Engineer: The target is a metal-dependent transcriptional regulator from Nitrosopumilales.

Target sequence: MTINEKLYVGTAAEEHVEMYLKAMWLIKENNKPIRVSTIANLLRIRQPSVVQMMKKINDMEYVKYRKQDIQLTDKGEKIGANIIRKSRLLEVLMVNYLKINPDEKIVCGMEHHMSDEFTNSLSSILGNPTKSPNGKLIPSNPNQITTTEEFE

Starting binder sequence: SKHEEHSKKFLKIKRKIAKFDLDAIHGPKDQLKKYKKQYLDIEKLSNKLAKELKKDGFFDMLNLVLSFLQMAKLVHKKYVVENE

A model of the two together, with the target as the first chain:
């Protein structure tokens, strides 16, 4: 039985796509336009590599890439948000529970390989936080209906 | 396949880590021996799987197993070792 298809299907290639979508999600969260140069700077890679990957991600329908304009699609946004959710839950564990600074090697090593089952268990253990230790939004699971409990 | 067999072993380890994290963080503080045993089992299974993955050349999965084990080790240090 395949436990997690991402673990089975050449995770290095999927991890690369997810790294880009995470970066673009972060740029958008900071109210900045998504540009090849900004992605390249954030990921510490060369701009031609970013251009090549944007063409691939555009063919996968995770972005709309035209000239210098890059826009996340709904599909791409959900993937980026889900990686950010996993990353920020790990930060809550490390900072609020373990009382250590986030270890980027552990976070980067785990965030692309945390199943929804593991992630939801972790969230529950941590009290289902909605904010990271530094006040950033922890996105909800994109496969769940986002509730507005404020119909108070 | 060997990849599927290793993936099943890794899933079992991840489930043990989630259970350990729950028990160590939220469980009764008079059961530290139980939590220590849970961690030692995770470490034993993780190291055994890591050796198999290295032998069989599954280096990406090896790195994942070690990352999850390191997270469990940090929980063990904070909630078991420091409370002994």
């Amino acid at each position: 039985m395949t436990i997690n298809e991402k673990l089975y299907v050449g995770t290095a290639a999927e991890e690369h796509v997810e790294m880009y979508l995470k970066a673009m999600w972060l740029i958008k969260e900071n109210n900045k336009p998504i540009r090849v140069s900004t992605i390249a700077n954030l990921l510490r890679i060369r701009q031609p590599s970013v251009v090549q990957m944007m063409k691939k991600i555009n063919d996968m329908e995770y972005v709309k890439y035209r000239k210098q304009d890059i826009q996340l699609t709904d599909k791409g946004e959900k993937i980026g948000a889900n990686i950010i959710r996993k990353s920020r839950l790990l930060e809550v564990l490390m900072v609020n529970y373990l009382k250590i600074n986030p270890d980027e090697k552990i976070v980067c090593g785990m965030e692309h390989h945390m199943s929804d089952e593991f992630t939801n268990s972790l969230s529950s253990i941590l009290g289902n936080p909605t904010k990271s230790p530094n006040g950033k939004l922890i996105p909800s699971n994109p496969n769940q209906i986002t509730t507005t409990e404020e119909f108070e | 396949s060997k990849h599927e067999e290793h993936s099943k072993k890794f899933l079992k380890i991840k489930r043990k880590i989630a259970k350990f994290d729950l028990d160590a963080i939220h469980g009764p503080k008079d059961q530290l021996k139980k939590y220590k045993k849970q961690y030692l089992d995770i470490e034993k299974l993780s190291n055994k799987l890591a050796k198999e993955l290295k032998k069989d050349g599954f280096f990406d999965m090896l790195n994942l197993v070690l990352s999850f084990l390191q997270m469990a080790k940090l929980v063990h240090k904070k909630y078991v070792v420091e409370n002994e």

Analyst: All structures and outcomes here are computed predictions, so real binding may differ.

Engineer: The first step is K14Q in binder helix 1, where lysine only grazes target L7, H113 and F118. What does it do to binding?

Analyst: It leaves predicted binding about unchanged. Glutamine hydrogen-bonds to the backbones of target H113 and S115 and to the S115 side chain, and rests against F118. These contacts bring no clear gain here, so the start remains the running best.

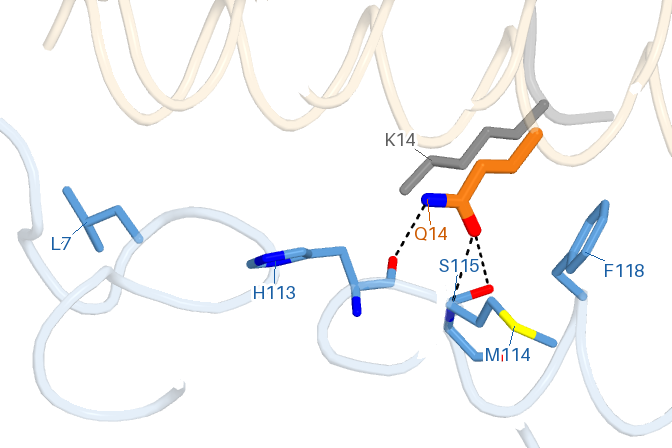
K14Q, with the old side chain gray, the new one orange, and target L7, H113, M114, S115 and F118 blue. Dashes in these pictures mark polar contacts in a single prediction; some don't hold up in repeat predictions, and the text doesn't count them.

Engineer: Binder D21, also in helix 1, has only slight contact with target I125. What would you anticipate from D21I?

Analyst: A predicted improvement. Isoleucine brushes target F118, L122 and I125, the binder shifts, and its M71 gains contact with target M94 and I106. Removing a charge beside a hydrophobic patch probably lets the surfaces settle together. D21I joins the running best.

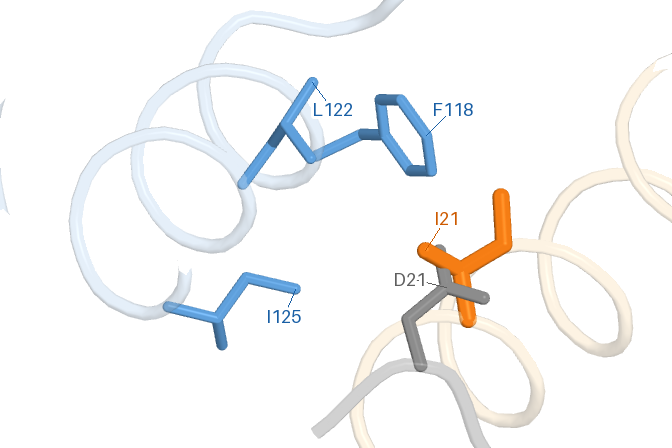
D21I beside target F118, L122 and I125.

Engineer: In binder helix 3, F68 lies against target M110 and H113. What does F68L do to affinity?

Analyst: It lowers predicted affinity sharply. Leucine meets target I106, G109 and M110 in a shifted pose. Some contacts form elsewhere, but binder I25, L64 and S67 lose target Y97, H113 and G109, respectively. The broad aromatic ring may set how both helices sit, and F68 stays.

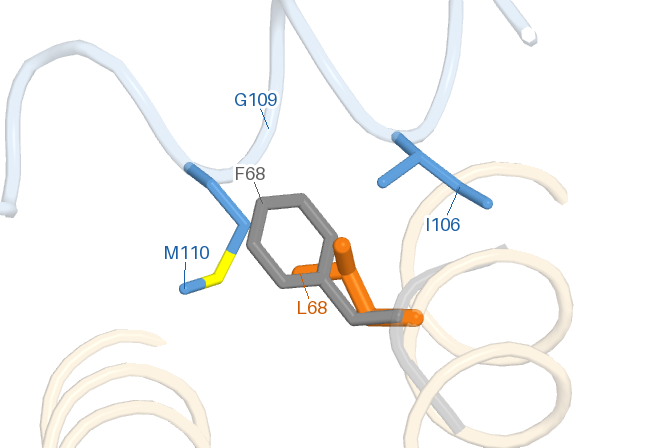
F68L with target I106, G109 and M110, the old binder superimposed on the new pose.

Engineer: Binder I21 lightly touches target F118, L122 and I125. With I21M, does the binder become less sticky?

Analyst: No, it is predicted to be about equally sticky. Methionine sits more closely against target F118 and I125, but binder A18, H26 and F68 lose packing against target F118, I125 and H113, respectively. The gains and losses may cancel, and I21 is kept.

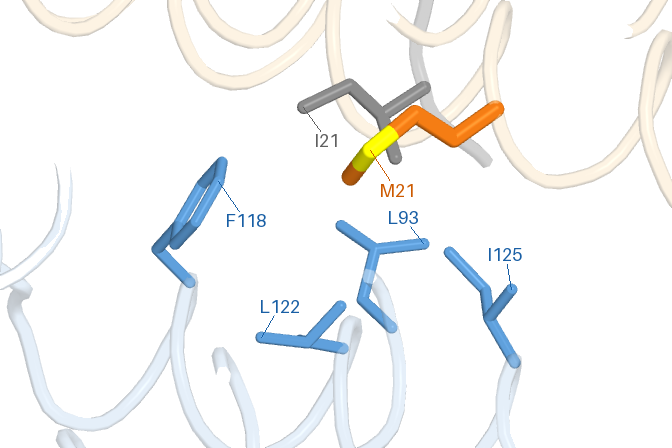
I21M among target L93, F118, L122 and I125.

Engineer: Binder H26, in helix 1, leans on target I125 and hydrogen-bonds to its backbone. Is complex formation favoured or disfavoured by H26F?

Analyst: Strongly disfavoured, in the prediction. The variant cannot be placed reliably on the target, so its contacts are unknown. Phenylalanine's larger, nonpolar ring may fit poorly where histidine sits. The running best keeps H26.

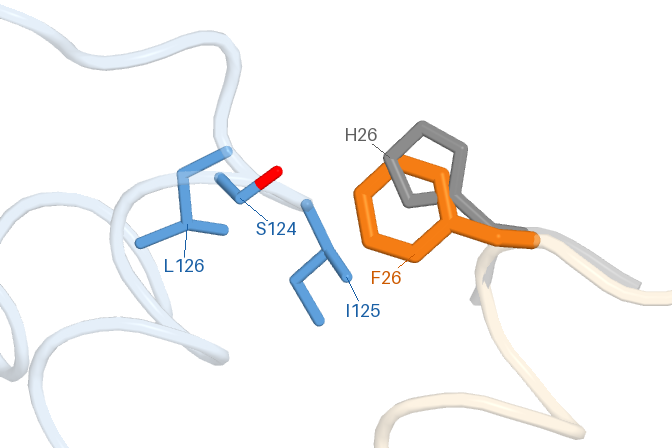
H26F overlaid on the earlier design's pose, with target S124, I125 and L126.

Engineer: Binder L22, in helix 1, contacts target S121 and I125. What is the expected outcome of L22Y?

Analyst: Probably diminished binding. Tyrosine keeps only the target I125 contact, the pose moves, and binder F68 loses target H113. A bulky, rigid ring seems hard to accommodate without displacing the binder, so L22 stays.

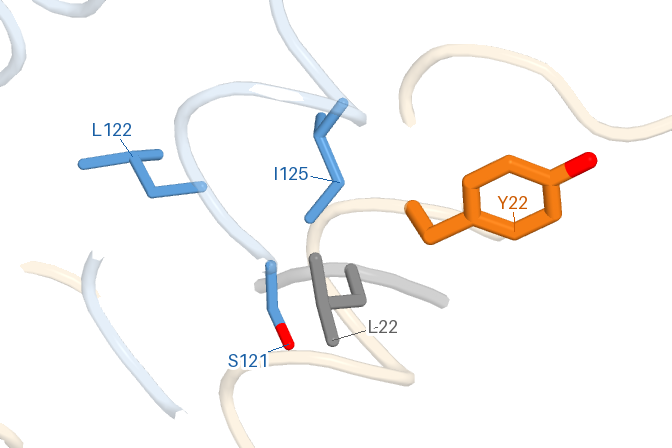
L22Y next to target S121, L122 and I125.

Engineer: With D21I in place, binder K14 hydrogen-bonds to the backbone of target H113. Explain what K14Q does to binding in this setting.

Analyst: It enhances predicted binding. Glutamine again bonds to the target's H113 and S115 backbones and S115 side chain, and touches F118. This time binder R15, I17 and I21 also gain packing against target E117, F118 and L93, respectively. An amide can both donate and accept hydrogen bonds, which suits an exposed loop, but the benefit apparently depends on D21I. The running best is now K14Q+D21I.

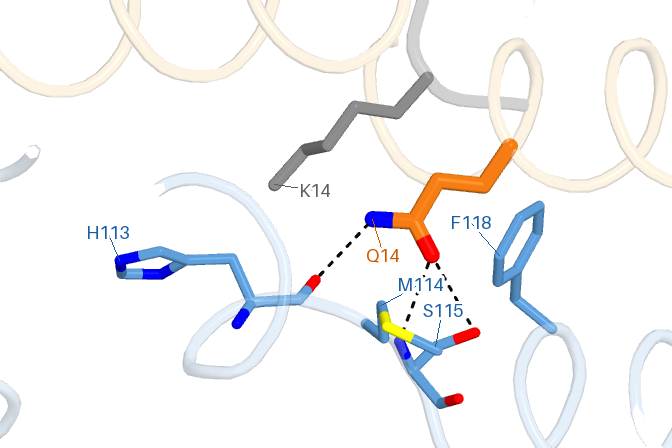
K14Q with target H113, M114, S115 and F118.

Engineer: Binder I21 now rests against target L93 and I125. If you tried I21V, what would you anticipate?

Analyst: Essentially no change in predicted binding. Valine keeps target I125 but not L93, and binder M71 loses target M94. Since isoleucine, methionine and valine all serve, hydrophobic character probably matters more here than exact shape. I21 remains.

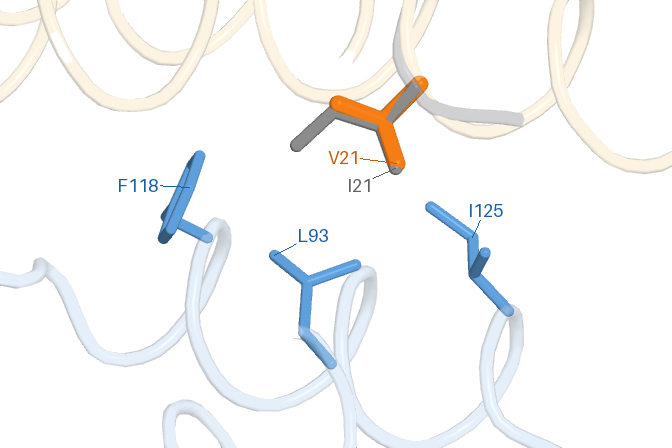
I21V near target L93, F118 and I125.

Engineer: Binder V75, in helix 3, touches target L98. What does V75W do to affinity?

Analyst: It greatly lowers modelled affinity. No trustworthy arrangement of the complex emerges, so there are no new contacts to interpret. Tryptophan is plausibly too large for the space beside target L98, and the replacement is dropped.

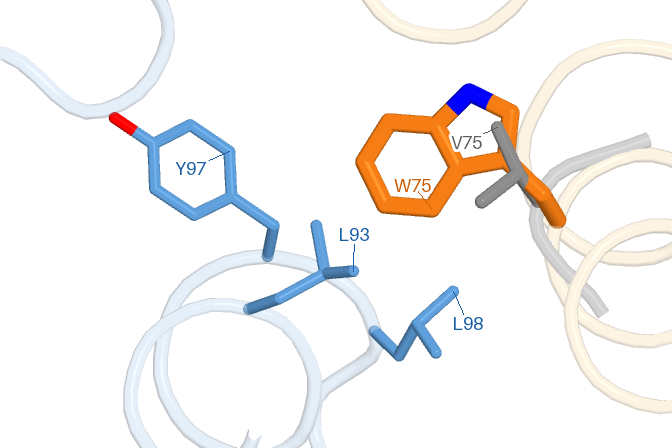
V75W with target L93, Y97 and L98.

Engineer: Binder M71, in helix 3, nestles among target L93, M94, I106 and M110. Does M71A make the binder less sticky?

Analyst: No, it is computed to be about as sticky. Alanine reaches only target M110, and binder I21 loses target L93. The contacts don't explain why so much packing can go at so little cost. The running best retains M71.

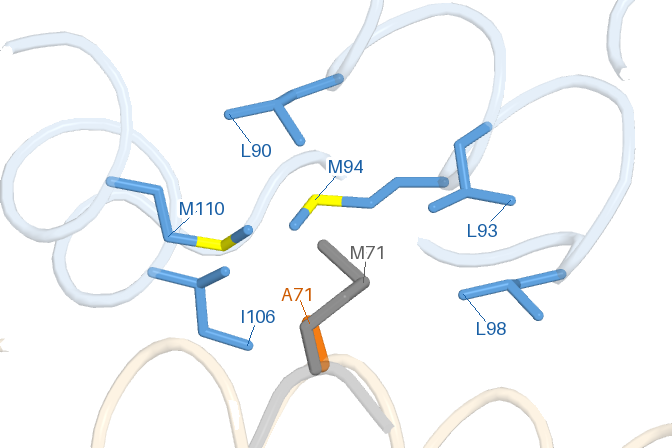
M71A among target L90, L93, M94, L98, I106 and M110.

Engineer: Starting from that same methionine and its hydrophobic neighbours, is complex formation favoured or disfavoured by M71L?

Analyst: Neither, according to the prediction. Leucine contacts target L93 and M110, while binder F10 picks up target V9. Together with alanine, this suggests that the position does not need methionine's reach. The running best is unchanged.

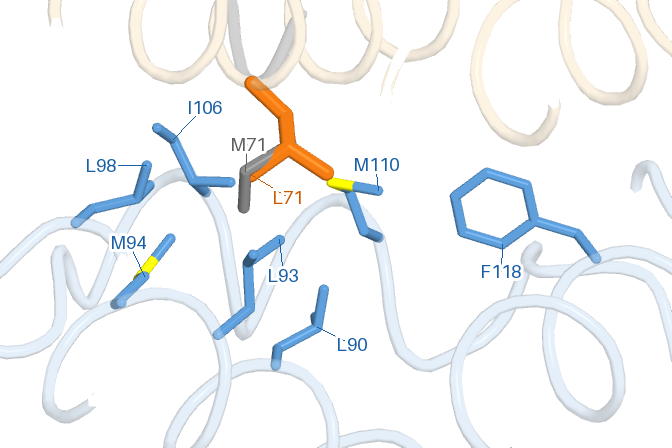
M71L with target L90, L93, M94, L98, I106, M110 and F118.

Engineer: In the running best, binder L22 lies against target I125. What is the expected outcome of L22K?

Analyst: Probably unchanged binding. Lysine also contacts target I125, presumably through its hydrocarbon stem while the charged tip stays in water. A flexible chain may fit where tyrosine's ring is awkward. L22 is kept.

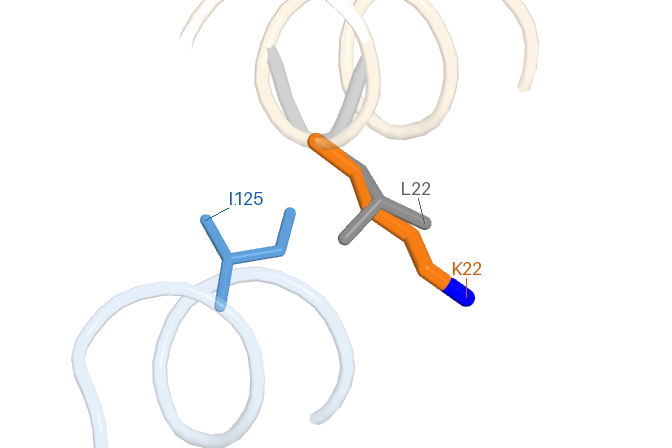
L22K beside target I125.

Engineer: The next step is V75I, at the binder valine that touches target L98. What does it do to binding?

Analyst: It leaves modelled binding much the same. Isoleucine reaches target L93 as well as L98, and binder L74 gains contact with target L98. There seems to be room for a slightly longer side chain, though not for tryptophan. V75 stays.

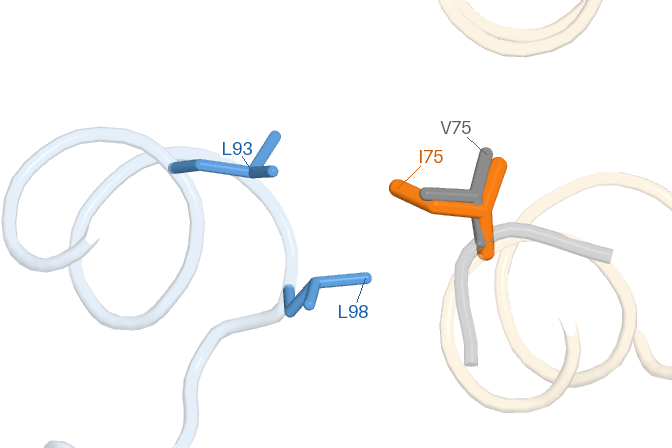
V75I alongside target L93 and L98.

Engineer: Binder D60, in helix 3, only skims target T11 and A12. What would you anticipate from D60Q?

Analyst: Essentially no predicted change. Glutamine settles against target A12, and binder S7 and F10 gain target Y8 and V9, respectively. Extra contact with this stretch of the target appears to count for little, and D60 is retained.

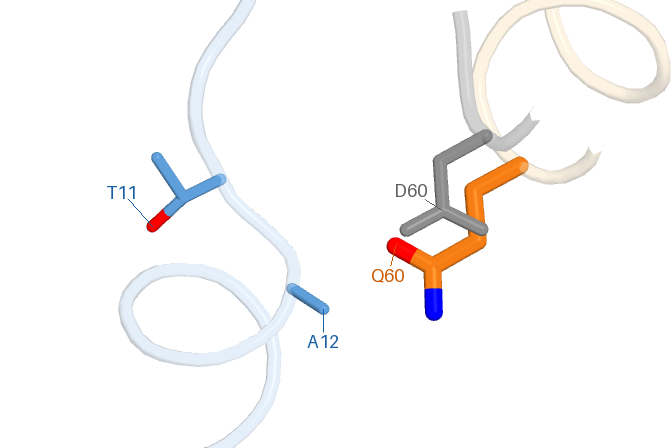
D60Q near target T11 and A12.

Engineer: Binder L64, in helix 3, presses against target H113. What does L64G do to affinity?

Analyst: It raises predicted affinity. Glycine hardly contacts target G109 and H113, but binder F10 now meets that histidine, and the backbone of binder D60 hydrogen-bonds to it. The gain comes although D60 nears the like-charged target E15, binder I21 loses target L93, and glycine usually destabilises helices. Removing leucine may give the target's loop room to sit closer. L64G joins the running best.

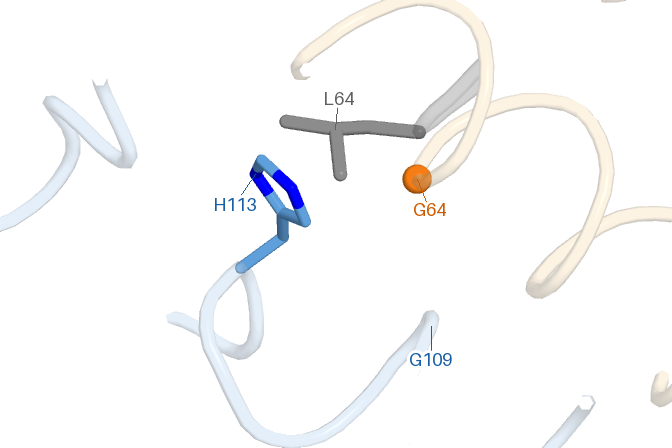
L64G facing target G109 and H113.

Engineer: Binder H26 still hydrogen-bonds to the backbone of target I125. With H26I, does the binder become less sticky?

Analyst: No, it is expected to be about equally sticky. Isoleucine trades the hydrogen bond for nonpolar contact with target I125. That bond therefore looks dispensable, at least in this design, and the trouble with phenylalanine more likely lies in size or shape. H26 stays.

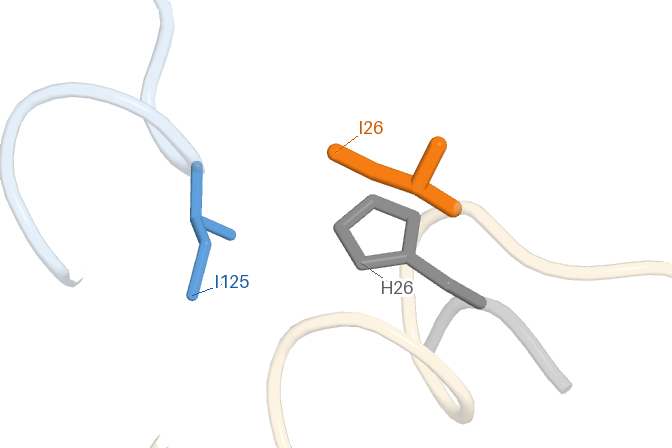
H26I next to target I125.

Engineer: Binder M71 continues to touch target L93, M94, I106 and M110. Is complex formation favoured or disfavoured by M71I?

Analyst: Neither; predicted formation is essentially unaffected. Isoleucine keeps the same partners, while binder L74 loses target I100. The site again seems tolerant of different nonpolar side chains, and the replacement is not carried forward.

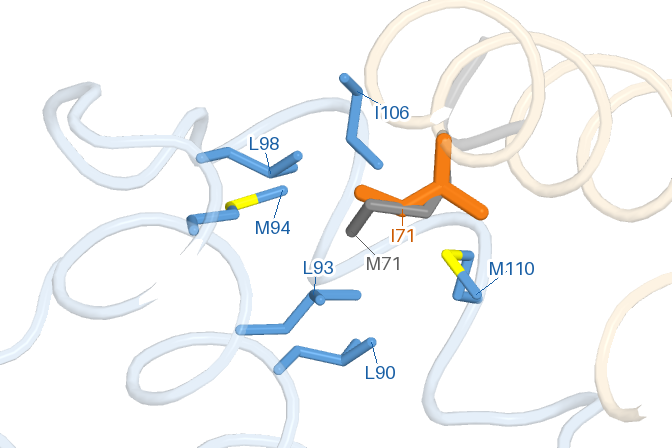
M71I among target L90, L93, M94, L98, I106 and M110.

Engineer: Which design is best overall?

Analyst: K14Q+D21I+L64G, which is predicted to bind far better than the start and has a confidently modelled interface.

Its sequence is: SKHEEHSKKFLKIQRKIAKFILDAIHGPKDQLKKYKKQYLDIEKLSNKLAKELKKDGFFDMLNGVLSFLQMAKLVHKKYVVENE

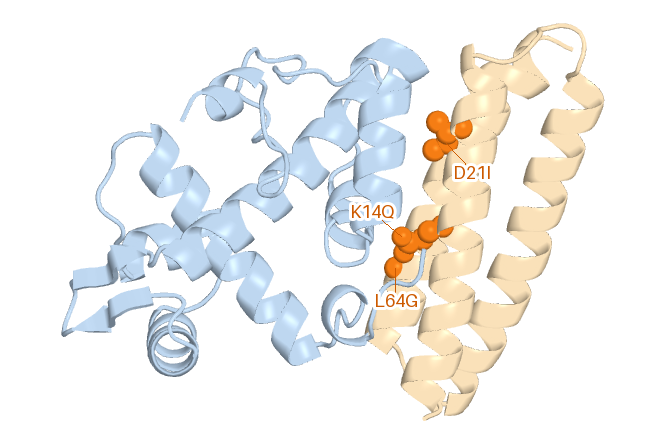
The whole final complex, with the target pale blue, the binder pale orange, and K14Q+D21I+L64G marked by orange spheres.

Engineer: What does this target want from a binder?

Analyst: The predictions favour a mostly hydrophobic face on binder helices 1 and 3, with polar contacts to the target's H113 to S115 loop. Binder F68 appears central, setting its ring against target M110, H113, M114 and F118, and leucine is a poor substitute. Near target I125, binder position 21 prefers a nonpolar side chain to aspartate. With that in place, the loop is best served by glutamine at binder position 14 and by glycine rather than leucine at 64.

Binder R15 forms a salt bridge with target E117, binder I25 and Y79 meet target Y97, and binder K78 and Y79 meet target L98, though no replacement tests their importance. Binder position 71 looks well packed yet accepts alanine, leucine or isoleucine, so contacts alone are a weak guide to what matters.

The predictions disfavour added aromatic bulk in the binder: tyrosine at 22, phenylalanine at 26 and tryptophan at 75. They favour leucine or lysine at 22, histidine or isoleucine at 26, and valine or isoleucine at 75.